# Mutating a minibinder against a lipocalin-family protein

Our target is a lipocalin/cytosolic fatty-acid binding domain-containing protein from Laurasiatheria.

Here is its sequence: MKLLLMCLGLTLVCAHHGGNHDVVTSNFDMSKISGEWYSILLASDVKEMIEENGSMRVFVESIQVLDNSSLSFKFHMKVNGECTEISFICDETEEKGVYSVEYDGYNTFHITEAVYGDYLILYLSNVKNDEEAQVMEFYARKPNVSPKLKERFRKLCQKNGITKKNILDLTKVDRCLQARGSHDAQASRLV

And here is the 65-residue minibinder we start from: MRSRARERVRVRVTSPRNRRYLRQFAAQQGIPVTGGDSAVYQGVDVPAFIRFARRQDRRARAAAQ

Every structure, and every verdict on whether a mutation strengthens, weakens or preserves binding, is computed rather than measured.

## R17→Y

As a variant of the starting design, our first reference, R17→Y is predicted to be an equally effective binder. In the binder's first helix, R17 forms a salt bridge with target E82 and a hydrogen bond to the backbone of target N80. Tyrosine gives up both and only grazes E82. Meanwhile, binder S15 settles against E82 and binder N18 gains a hydrogen bond to N80, which may compensate. We keep the arginine.

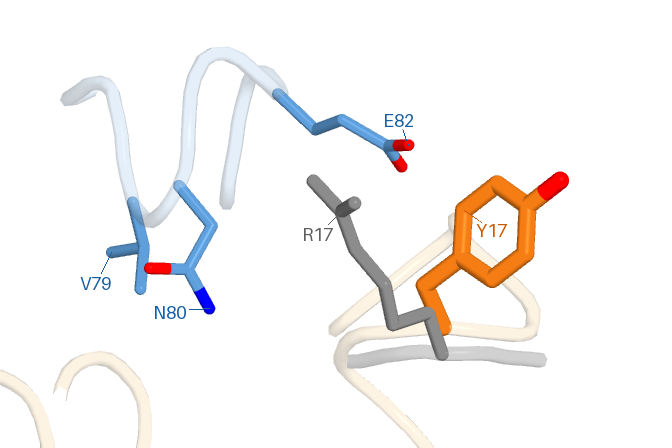
R17→Y beside target V79, N80 and E82, with the old side chain in gray, the new one in orange and the target's residues in blue. These views use one predicted model apiece and draw its polar contacts as dashes; only those that persist from model to model count as bonds in the text.

## I50→V

With I50→V in place, the target is predicted to be engaged better than by the reference. This position lies in the binder's second helix, and both side chains rest on target M77. Elsewhere, binder N18 gains a hydrogen bond to target N80, while binder R17 loses its salt bridge to target E82. Valine is one carbon smaller, so perhaps the helix seats more comfortably while keeping its hydrophobic contact. This mutant becomes the reference.

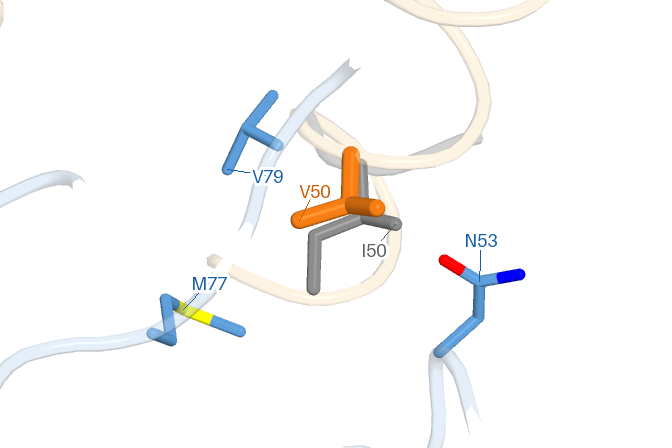
I50→V with target N53, M77 and V79.

## P32→A

After P32→A, the binder is expected to bind much as before. Neither proline nor alanine in this binder loop makes lasting contact with the target, and proline's rigidity seems to matter little here. The reference stands.

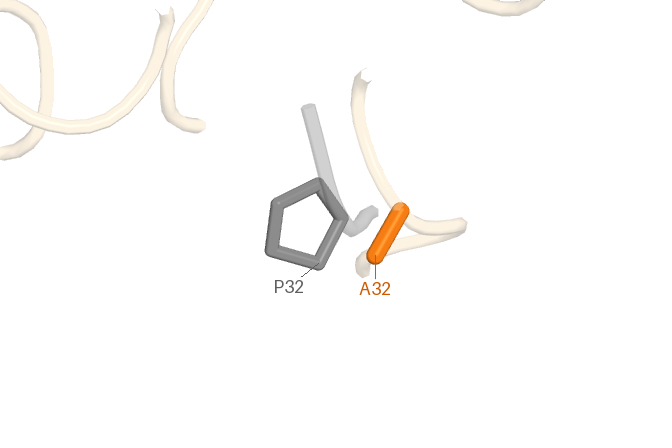
P32→A, with no target residue near enough to draw.

## E7→M

The E7→M mutant is modelled as about as effective a binder as the reference. We exchange a negative charge for a hydrophobic side chain in the loop before the binder's first strand, but neither residue holds on to the target. We stay with glutamate.

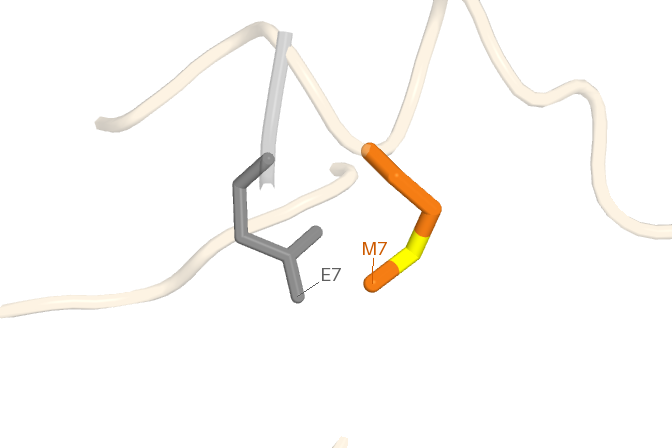
E7→M, with no target residue in drawing range.

## R54→Y

With R54→Y, the computed engagement of the target is about as good as the reference's. Arginine, in the binder's second helix, leans on target N53, whereas tyrosine merely brushes target N80. That suggests the N53 contact is dispensable. The mutation is not carried forward.

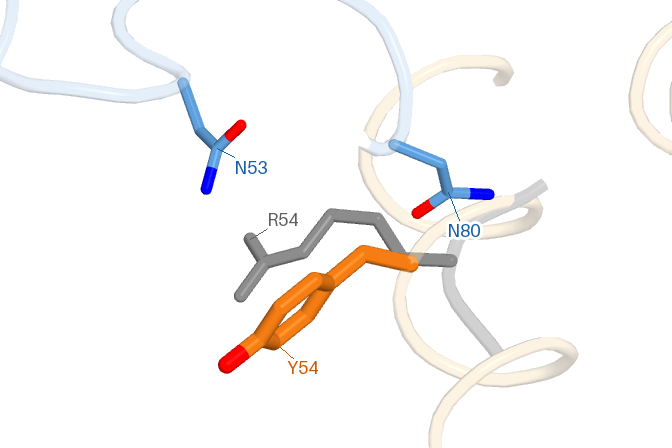
R54→Y with target N53 and N80.

## D57→Q

After D57→Q, predicted binding is essentially unchanged. Both side chains reach from the binder's second helix to lie against target N80, so a negative charge appears unnecessary here. Binder R17 regains its salt bridge with target E82 as binder N18 loses its hydrogen bond to N80, possibly an even trade. We retain aspartate.

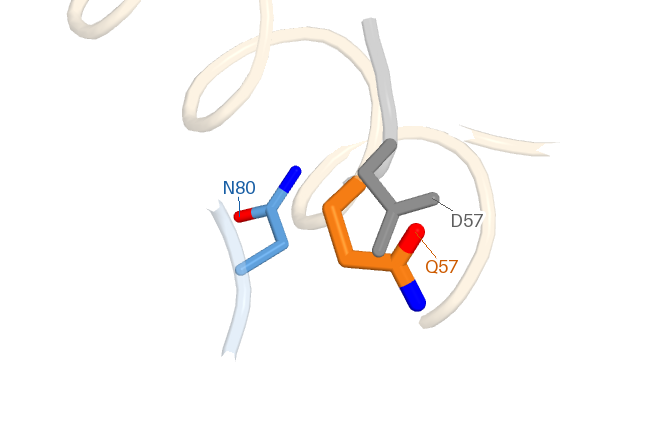
D57→Q next to target N80.

## A53→Q

As a variant of the reference, A53→Q is predicted to be a far weaker binder. Binder A53, in the second helix, hydrogen-bonds through its backbone to target N80. Glutamine loses that bond and lies against target V79 instead. Binder N18 also loses its hydrogen bonds to N80 and the V79 backbone.

There are gains, with binder V50 touching V79 and binder D57 bonding to N80, but they evidently fall short. A plausible reading is that the longer side chain crowds this part of the target and disturbs the bonds around it. Alanine stays.

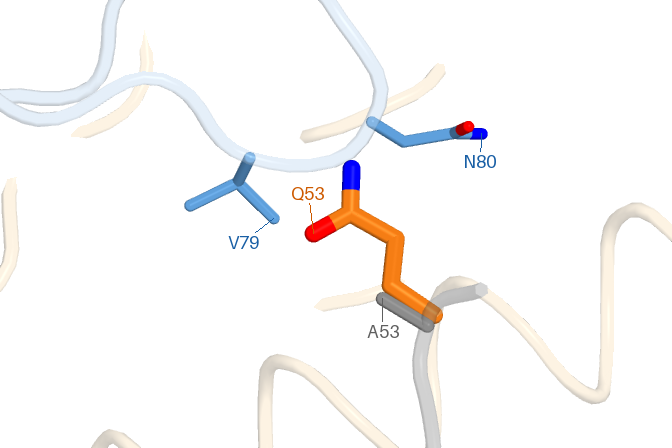
A53→Q with target V79 and N80.

## N18→D

With N18→D in place, the target is predicted to be engaged far worse than by the reference. From the binder's first helix, N18 hydrogen-bonds to target N80, E82 and the backbone of V79. Aspartate has almost the same shape, yet keeps none of these bonds. It lacks the amide's hydrogen-bond donor and puts a negative charge close to the negative E82, so lost bonds and repulsion probably act together. We keep asparagine.

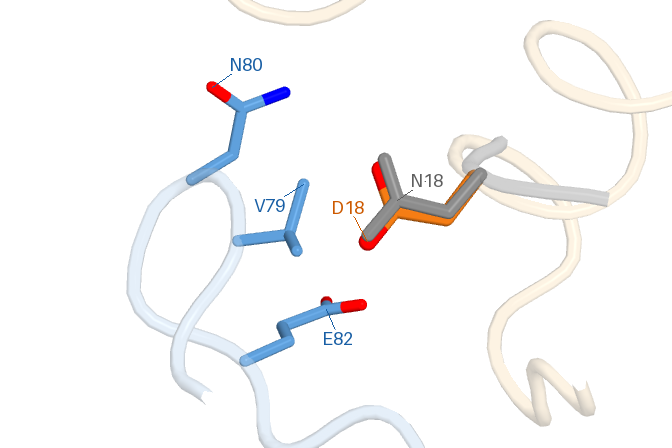
N18→D with target V79, N80 and E82.

## V46→Y

After V46→Y, the binder is expected to bind much more loosely. Valine, in the binder's second helix, sits against target Y103. Tyrosine keeps that contact and also reaches target M77 and I86, and binder V9 now meets I86 too. However, binder V50 loses its hold on M77. The large ring may be wedging the helix out of position, so touching more of the target need not mean fitting it better. The reference is unchanged.

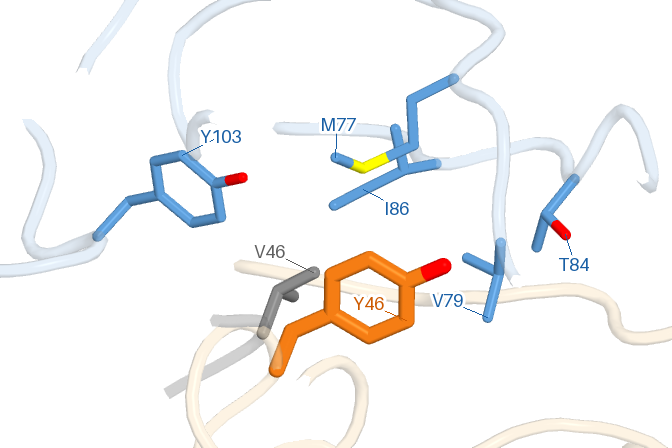
V46→Y among target M77, V79, T84, I86 and Y103.

## V11→N

The V11→N mutant is computed to be a weaker binder than the reference. We are now in the binder's first strand, which pairs backbone to backbone with a target strand. Valine lightly touches target T84 and E85, and asparagine just as lightly touches target E85 and I86, so the contacts explain little. Asparagine is polar and a poorer strand former, which may account for the loss. We set it aside.

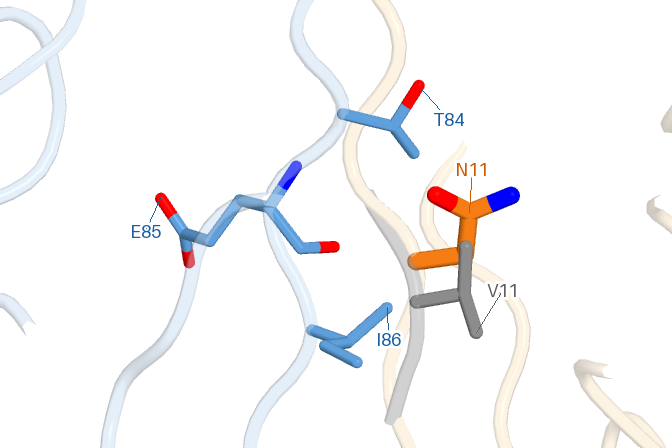
V11→N with target T84, E85 and I86.

## V11→I

With V11→I, the modelled binder engages the target better than the reference does. Where valine only skims target T84, isoleucine nestles against it, and binder V9 gains a contact with target I86. Isoleucine keeps the beta-branched, hydrophobic character that asparagine lacks and adds a little reach, which plausibly explains both results at this position. This is our new reference.

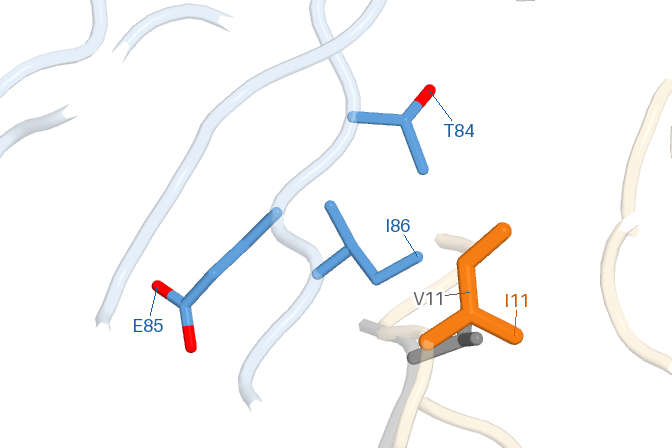
V11→I with target T84, E85 and I86.

## A53→M

After A53→M, the binder is predicted to bind more loosely. Methionine extends from the second helix to lie against target V79 and N80, but the backbone hydrogen bond to N80 disappears, and binder V50 parts from target M77. Polar glutamine and nonpolar methionine both cost that bond, which points to size as the problem. Again we keep alanine.

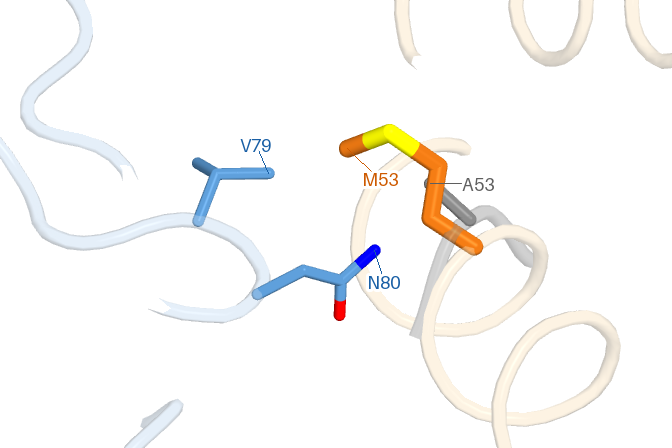
A53→M with target V79 and N80.

## A62→R

As a variant of the reference, A62→R is predicted to be a stronger binder. Near the end of the binder's second helix, neither residue makes a persistent contact with the target, so the contacts do not explain the gain. Long-range attraction to the target's acidic residues is one untested possibility. We carry this mutant forward as the reference.

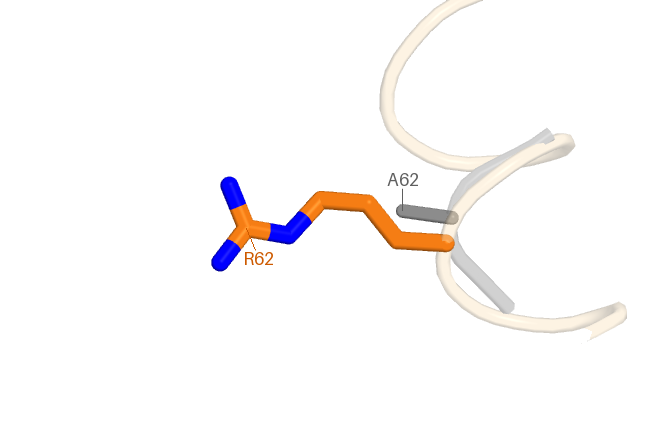
A62→R, with no target residue close enough to show.

## Y41→A

With Y41→A in place, predicted engagement of the target improves on the reference. This position is in the binder's second strand, and neither side chain stays in touch with the target. The new contacts appear elsewhere: binder R10 forms a salt bridge with target E85, and binder T14 hydrogen-bonds to target E82 through both backbone and side chain. Removing the ring may let the binder's first strand and the following loop adjust. This mutant takes over as the reference.

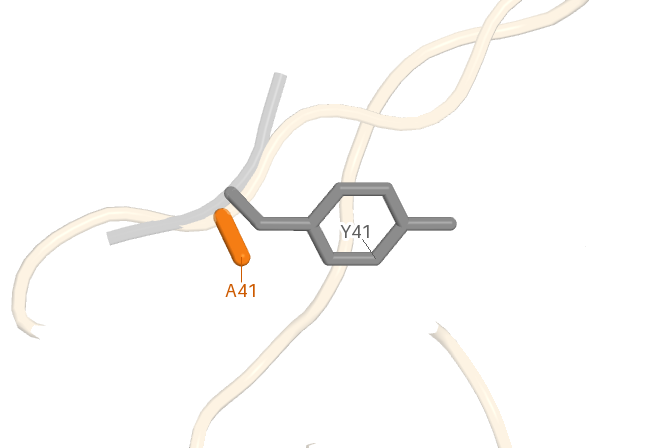
Y41→A, with no target residue near enough to appear.

## S15→A

After S15→A, the binder is expected to bind about as tightly as before. Serine, in the loop following the binder's first strand, hydrogen-bonds to target E82 through its backbone and its hydroxyl. Alanine keeps the backbone bond and rests against E82, so the hydroxyl seems optional. We leave serine in place.

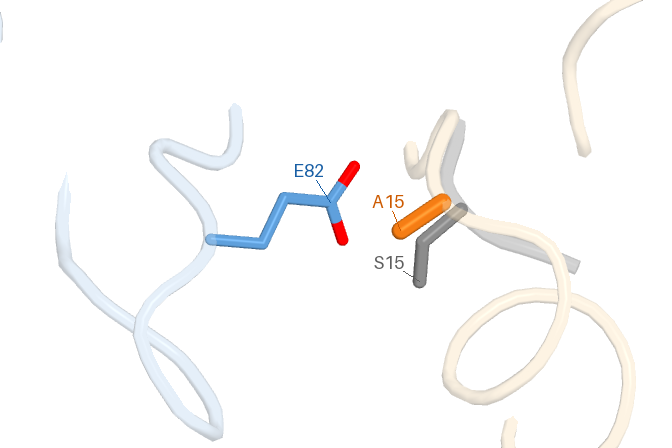
S15→A beside target E82.

## I50→V, V11→I, A62→R and Y41→A together

The best design in the series carries these four mutations. It is predicted to bind far better than the starting design, and its interface is modelled with confidence.

Here is its sequence: MRSRARERVRIRVTSPRNRRYLRQFAAQQGIPVTGGDSAVAQGVDVPAFVRFARRQDRRARRAAQ

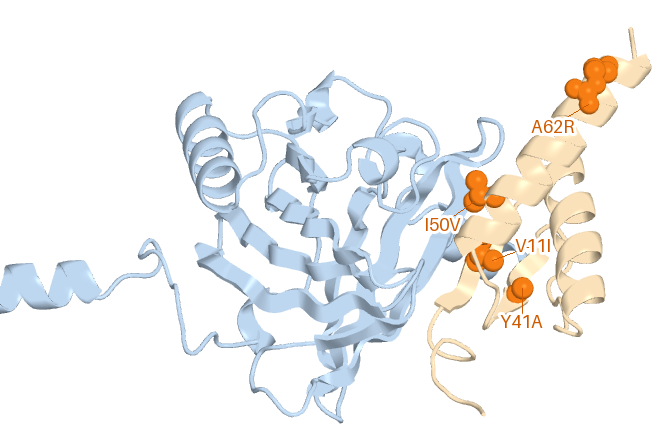
The whole final complex, with the target in pale blue, the binder in pale orange and the side chains that differ from the start as orange spheres.

So what does this target want from a binder? The predictions favor a backbone pairing of binder R8, R10 and R12 with target I89, S87 and E85, accompanied by salt bridges to target D91 and E85. Along that strand, binder V9 rests on target F88, and position 11 prefers a branched hydrophobic residue, with isoleucine ahead of valine and asparagine behind.

Around target V79, N80 and E82, they favor hydrogen bonds and a close fit: a neutral amide at binder position 18, a small alanine at 53, and bonds from binder T14 and S15. Against target Y103 and M77, they favor compact hydrophobic residues, namely binder V46, P47 and V50. Away from direct contact, they prefer alanine at binder position 41 and arginine at 62, for less certain reasons, while positions 7, 15, 17, 32, 54 and 57 each tolerate the one substitution tried.

On these predictions, what we should avoid in the binder is a negative charge at 18, a polar residue with poor strand propensity at 11, and added bulk at 46 or 53.